The target is the ATP synthase epsilon chain from Sulfurimonas denitrificans.

Target sequence: MSKLKLEILTPNGVIYNGEALSVTLPGEEGEFGVLAEHSSLITLLEAGVIDIEKEDKSVESVLINWGVVEVDEKKVIVLVEGAVAIRGDSESAVAKALNDAKELIESIKDNNPAIATVTARLESAAQNLL

Starting minibinder: NEFEREARRQLRAAGASEEQVNRFRAIVVGDYVLILAPRRERDALRPPPEFALVHELPSGADVLFLFERRR

Folding the sequences together gives this model.
């Protein structure tokens, strides 16, 4: 099974750098998926959630506020203003992720319909971490 | 950041409304600069000489400019 290389970068650092089986991204026309050997593409990303399917079939989710993705056959580079990984292996990691997610949601324009989607994903992730 | 402040100053000098200026976004990520600006104000932007424009993406009334640091 082919894998792609994925980087998700913010001004404050690297959020993800590794391999993935697939990546789902929040584009202007809705969510779209990228697999290895995808044709070249560069497009805007809106507020929403990036879903990363890893080799072990687990899914990691990353909330973003806005940015751009550049795709070629070998790699996907995501550049975003802000991002929060929705996961945690400890109570302190979960608490930090939830606080960072709340701050990210506040940076999204008040009437942006993505706010409801991002909030629902955060609530679902918080329940799953118990 | 310095790019965002200078770009907003240039937009105001060119007559952009505060709503147009407030839609302006700029971030610096490694060797890249992303600028989201209103389409009609694109000609007011002057990139620093150490950066080259590599992509220009229209998005409704806005355009995303992606600059990459020259080597």
């Amino acid at each position: 099974m082919s894998k792609l290389k994925l980087e998700i970068l913010t001004p404050n650092g690297v959020i993800y750098n590794g391999e993935a089986l697939s990546v789902t991204l929040p584009g202007e026309e809705g969510e779209f998926g990228v697999l290895a050997e995808h044709s070249s593409l560069i497009t805007l990303l809106e507020a929403g959630v990036i879903d990363i399917e890893k080799e072990d079939k687990s899914v990691e989710s990353v909330l973003i506020n806005w940015g751009v993705v550049e795709v070629d056959e070998k790699k996907v580079i995501v550049l975003v203003e802000g991002a929060v990984a929705i996961r945690g292996d400890s109570e302190s990691a979960v608490a930090k992720a939830l606080n960072d997610a709340k701050e990210l949601i506040e940076s999204i324009k008040d009437n942006n319909p993505a706010i409801a989607t991002v909030t629902a994903r955060l609530e679902s992730a918080a329940q799953n971490l118990l | 950041n310095e790019f965002e402040r200078e770009a907003r100053r240039q937009l105001r000098a060119a007559g952009a409304s505060e709503e147009q200026v407030n839609r302006f976004r700029a971030i610096v990520v490694g060797d890249y600069v992303l600028i989201l600006a209103p389409r009609r104000e694109r000609d007011a932007l002057r990139p620093p000489p150490e950066f080259a424009l590599v992509h220009e993406l229209p998005s409704g009334a806005d355009v995303l400019f992606l600059f990459e640091r020259r080597r």

The structures here were predicted, and every binding outcome was computed from them rather than measured.

## Step 1: Positions 4, 22 and 59

The first substitutions in the binder were E to R at position 4, N to D at position 22 and S to A at position 59. Only S59 had a steady contact, a hydrogen bond to target E28.

Scoring these substitutions suggested roughly unchanged binding, so the starting design remained the running best. A59 only grazed target E28 and L44, and D22 grazed target K109. Alanine lacks serine's hydroxyl, so that hydrogen bond was probably dispensable.

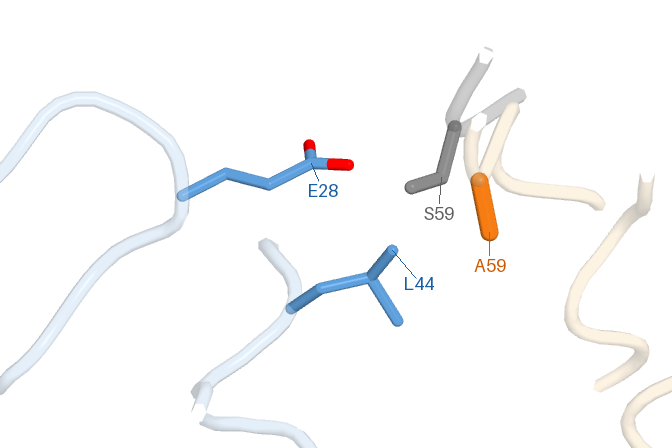
S to A at binder position 59 near target E28 and L44, with the old side chain gray, the new one orange and target residues blue. Only one of the repeated predictions is pictured each time, with dashes for its possible hydrogen bonds; some don't hold up in repeat predictions, and the text doesn't count them.

## Step 2: Positions 14, 57, 61 and 65

Next came A to F at position 14, L to A at position 57, A to G at position 61 and F to Y at position 65. Only L57 had engaged the target, at I42 and T43.

Predicted binding afterward was about the same, and nothing was kept. The shorter A57 hardly reached target I42, while binder F3 picked up target P11 and N12. Gains and losses may have cancelled.

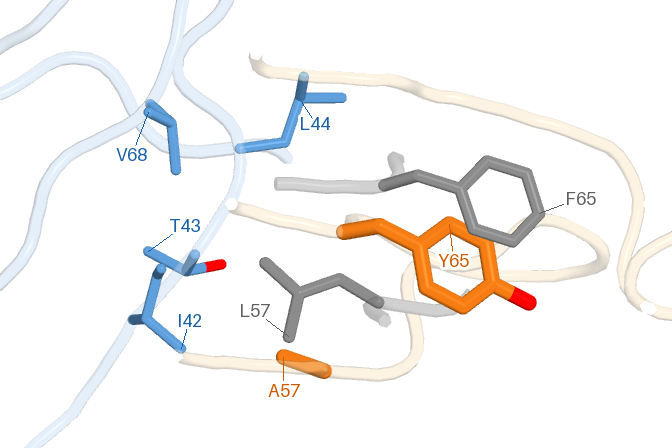
L to A at binder position 57 and F to Y at position 65, with target I42, T43, L44 and V68.

## Step 3: Position 13

A to L at position 13 changed a first-helix residue with no consistent target contact.

What this did, basically, was leave modelled binding as it was, so the running best stood. Leucine found no partner on the target either, which likely explains the result.

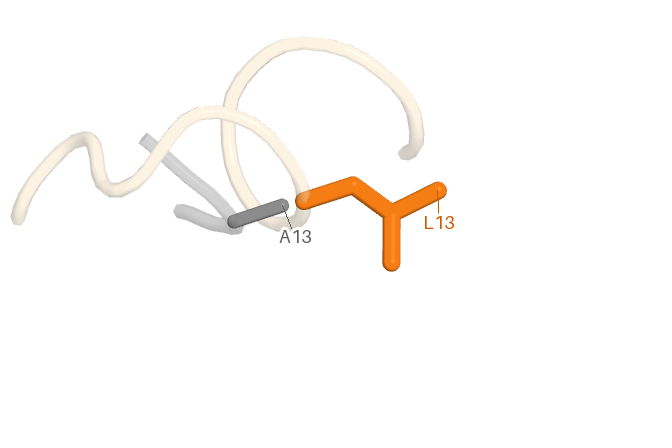
A to L at binder position 13, with no target residue near enough to draw.

## Step 4: Positions 27, 28, 34 and 59

This step combined I to H at position 27, V to F at position 28, L to Y at position 34 and S to Y at position 59. I27 had rested against target W66, V80 and E81, and L34 against target W66, G67, V68 and L79. V28 had brushed target P11, and S59 had bonded to target E28.

In this model, the substitutions appeared to leave the binder far worse at binding, and they were dropped. No reliable bound arrangement emerged. Rings with polar groups may have fitted the largely hydrophobic patch poorly, though no single substitution can be blamed.

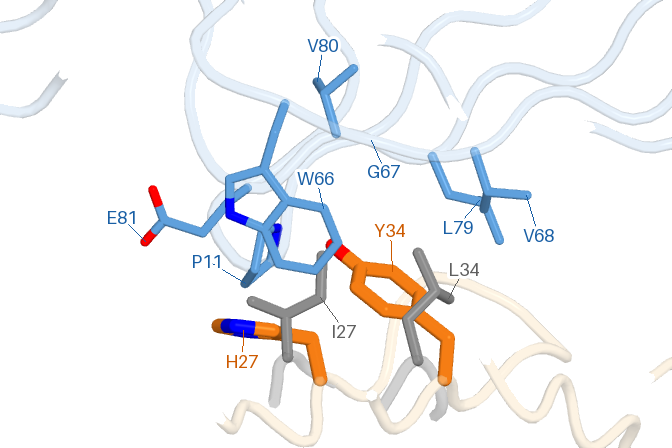
L to Y at binder position 34 and I to H at position 27, with target residues including W66, V68 and L79.

## Step 5: Positions 27, 34 and 59

The substitutions were I to A at position 27, L to F at position 34 and S to V at position 59. I27 and L34 had shared target W66, while S59 had reached target E28.

Scoring this set suggested far poorer binding, and it was discarded. The binder could not be placed with confidence. Shrinking one side chain and enlarging another plausibly spoiled the fit, even though both stayed nonpolar.

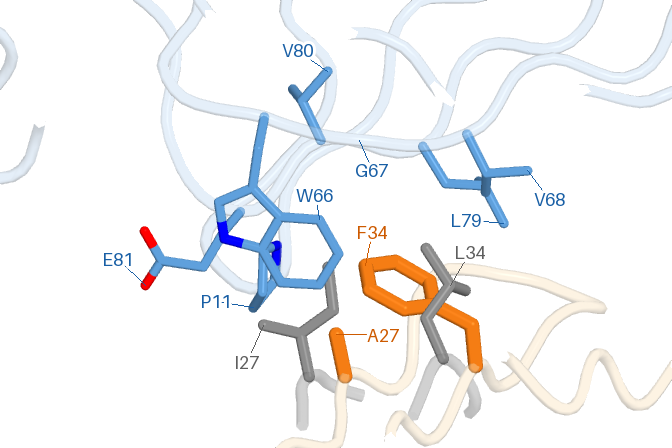
L to F at binder position 34 and I to A at position 27, with target residues including W66, L79 and V80.

## Step 6: Positions 3, 4, 24 and 59

Here the binder took F to H at position 3, E to R at position 4, F to Y at position 24 and S to A at position 59. The old residues' only steady contact was S59's hydrogen bond to target E28.

Predicted binding after these substitutions was stronger, and this became the running best. H3 and the unchanged I27 settled against target P11, and A59 against target L44. Added packing at both sites may have helped. R4 and A59 had brought no gain in step 1, hinting that H3 or Y24 contributed.

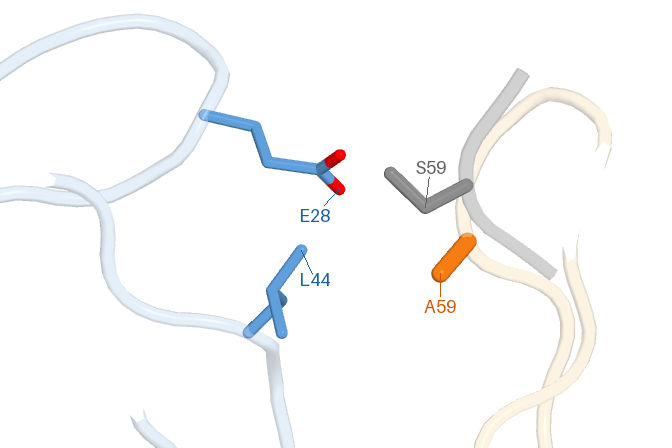
S to A at binder position 59, with target E28 and L44.

## Step 7: Position 57

L to I at position 57 altered a third-strand residue lying against target I42.

What this did, basically, was boost predicted binding, and it was carried forward. I57 touched the same target residue, so the contacts don't explain the gain. Isoleucine branches close to the backbone and generally suits strands, so it may have steadied this one.

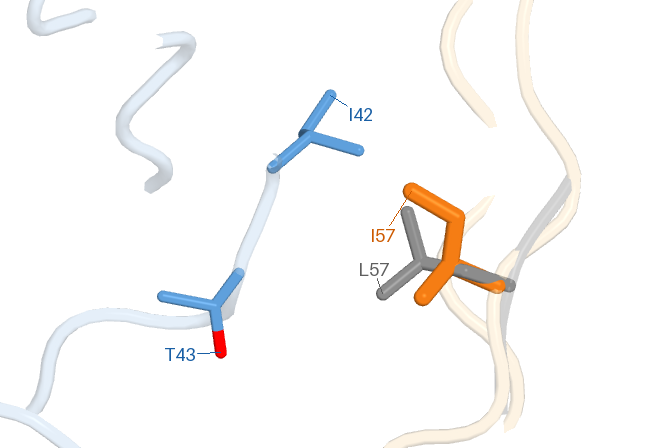
L to I at binder position 57, with target I42 and T43.

## Step 8: Position 22

N to D at position 22 was now tried alone, at a second-helix site with no lasting target contact.

In this model, it appeared to leave the binder no better or worse at binding, and it was not kept. D22 also stayed off the interface, where its charge presumably mattered little.

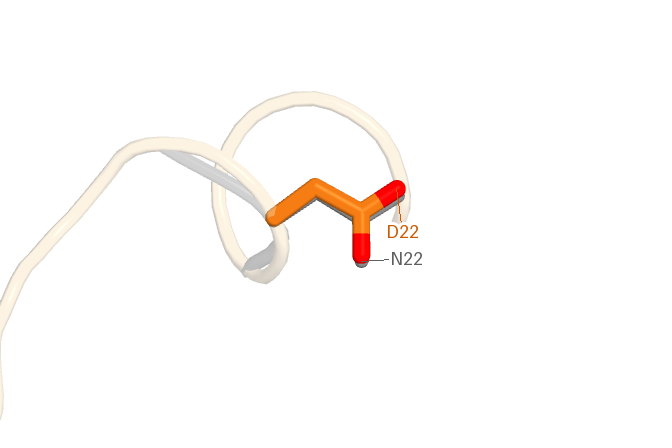
N to D at binder position 22, with no target residue near enough to draw.

## Step 9: Positions 13, 37 and 54

This step made A to R at position 13, A to M at position 37 and V to A at position 54. None of the old residues had steadily touched the target.

Scoring the trio suggested slightly better binding, making this the running best. The new residues made no steady contacts either. Binder L34 traded target W66 for L79, and binder R25 came near the similarly positive target K109. Any benefit was probably indirect.

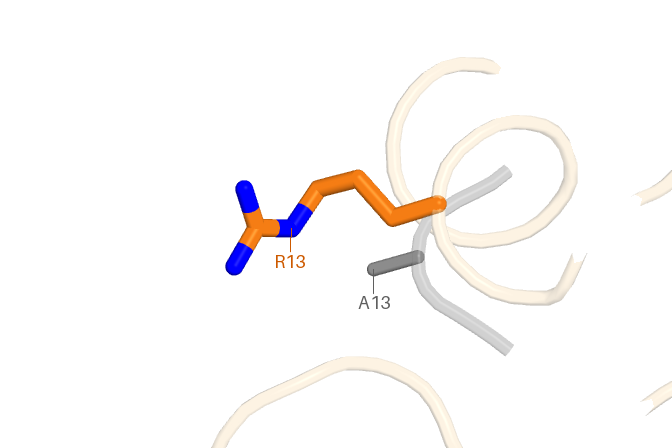
A to R at binder position 13, with no target residue near enough to draw.

## Step 10: Positions 4, 26, 27 and 59

The substitutions were R to Y at position 4, A to V at position 26, I to M at position 27 and A to N at position 59. By now R4 formed a salt bridge with target E81. A26 skimmed target W66, I27 met target P11, W66, V80 and E81, and A59 met target L44.

Computed binding afterward was weaker, so the running best stayed. Y4 lost the salt bridge, and M27 exchanged target P11 for L79. Those changes may have outweighed N59's new hydrogen bond to target E28.

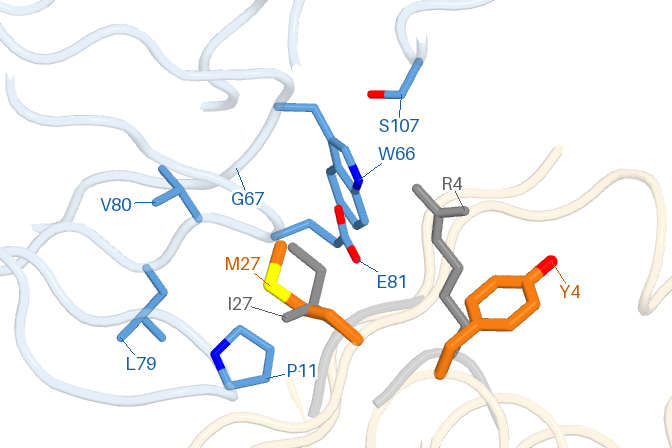
I to M at binder position 27 and R to Y at position 4, with target residues including P11, W66, L79 and E81.

## Step 11: Positions 27, 55, 57 and 59

Next were I to P at position 27, H to R at position 55, I to F at position 57 and A to V at position 59. I27 had spanned the target patch around P11 and W66, H55 and I57 had shared target I42, and A59 had touched target L44.

What these did, basically, was sharply reduce expected binding, and none was kept. No trustworthy complex was predicted. Proline lacks the backbone NH used in strand pairing, making it a suspect, but the other substitutions could also have hurt.

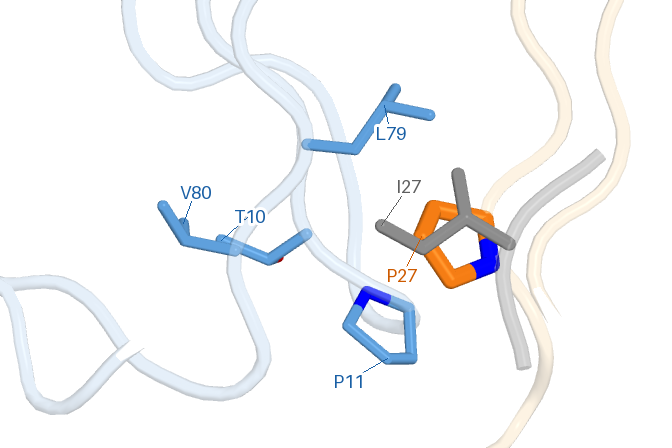
I to P at binder position 27, with the old binder overlaid on the new pose and target T10, P11, L79 and V80.

## Step 12: Positions 27, 29, 32 and 34

This step combined I to Q at position 27, V to I at position 29, Y to L at position 32 and L to M at position 34. I27 had contacted target P11, W66, V80 and E81. The others had shared target L79, with V29 also covering target L9 to P11, and L34 target G67 and V68.

In this model, the combination appeared to leave the binder much worse at binding, and it was dropped. Q27 hydrogen-bonded to target E81 but lost W66 and V80. M34 shifted toward those residues and off target V68, while I29 and L32 kept their predecessors' partners. A polar bond was probably poor compensation for disturbed hydrophobic packing.

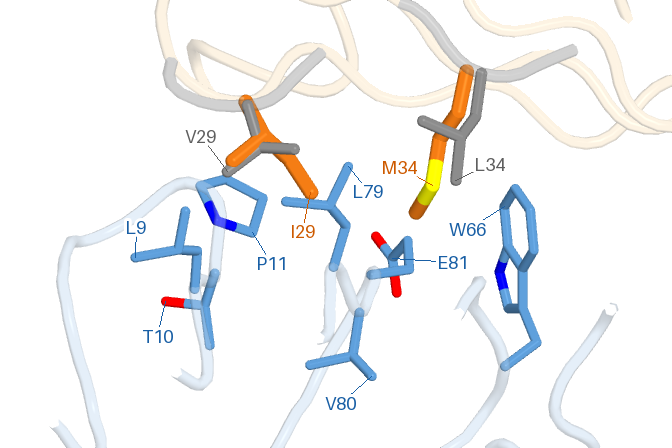
V to I at binder position 29 and L to M at position 34, with target residues including P11, W66 and L79.

## Step 13: Position 36

L to M at position 36 replaced a second-strand residue nestled against target L44 and W66.

Scoring it suggested poorer binding, so leucine stayed. M36 kept both partners, but binder R4 lost its salt bridge, and binder V29 and L34 lost target L79. The longer, more flexible methionine may have changed how the binder sat.

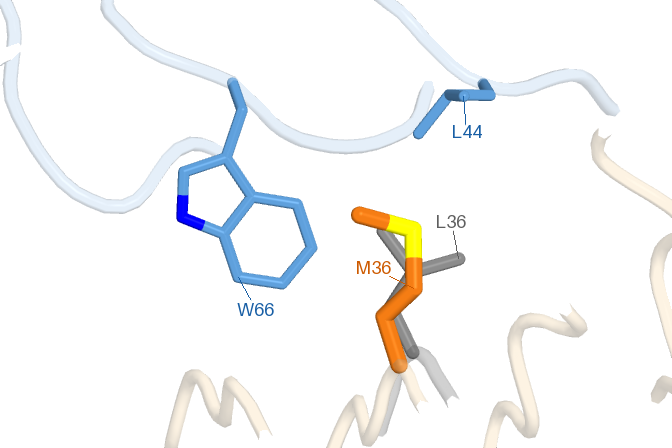
L to M at binder position 36, with target L44 and W66.

## Step 14: Positions 3, 25, 32 and 64

The binder received H to R at position 3, R to E at position 25, Y to I at position 32 and L to T at position 64. The old residues had touched target P11, W66, L79 and V68, respectively, with R25 also near target K109.

Predicted binding after this set was far weaker, and the running best stood. No dependable pose remained to inspect. Any relief of charge repulsion at position 25 was perhaps outweighed by lost packing.

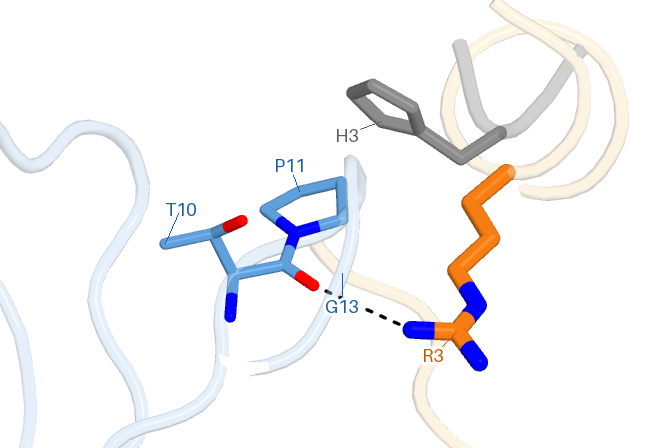
H to R at binder position 3, with the old binder overlaid on the new pose and target T10, P11 and G13.

## The overall best and what the target wants

The best design came from step 9 and carried H3, R4, R13, Y24, M37, A54, I57 and A59. It was predicted to bind far better than the start, with a confidently modelled interface.

Final sequence: NEHRREARRQLRRAGASEEQVNRYRAIVVGDYVLILMPRRERDALRPPPEFALAHEIPAGADVLFLFERRR

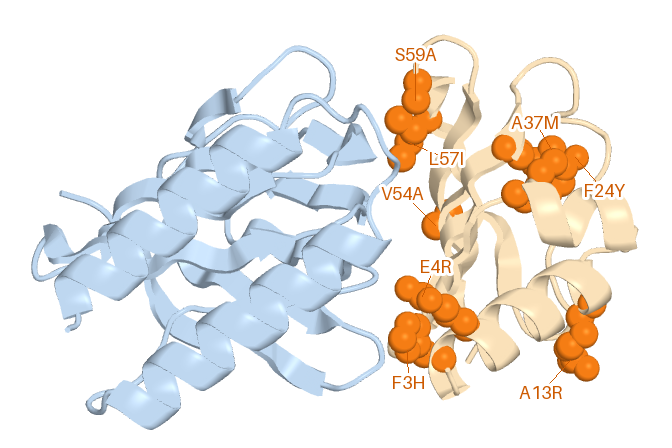
The whole final complex, with the target pale blue, the binder pale orange and side chains that differ from the start as orange spheres.

The predictions favored branched hydrophobic side chains on the binder's strands: I27 against target P11, W66 and V80, V29 against target L9 to P11 and L79, L34 against target V68 and L79, and L36 against target L44 and W66. Binder Y32, L64 and R25 added packing on target L79, V68 and W66, respectively.

Around that center, they favored isoleucine over leucine at position 57, joining binder H55 on target I42. The best design also had a small A59 on target L44, H3 on target P11 and a positive R4 paired with target E81, though none of these was tested alone.

The predictions argued against methionine at position 36, and against combinations that replaced binder I27, Y32 or L34, even when they added a hydrogen bond. Overall, they favored preserving the shape of the hydrophobic center and refining its edges.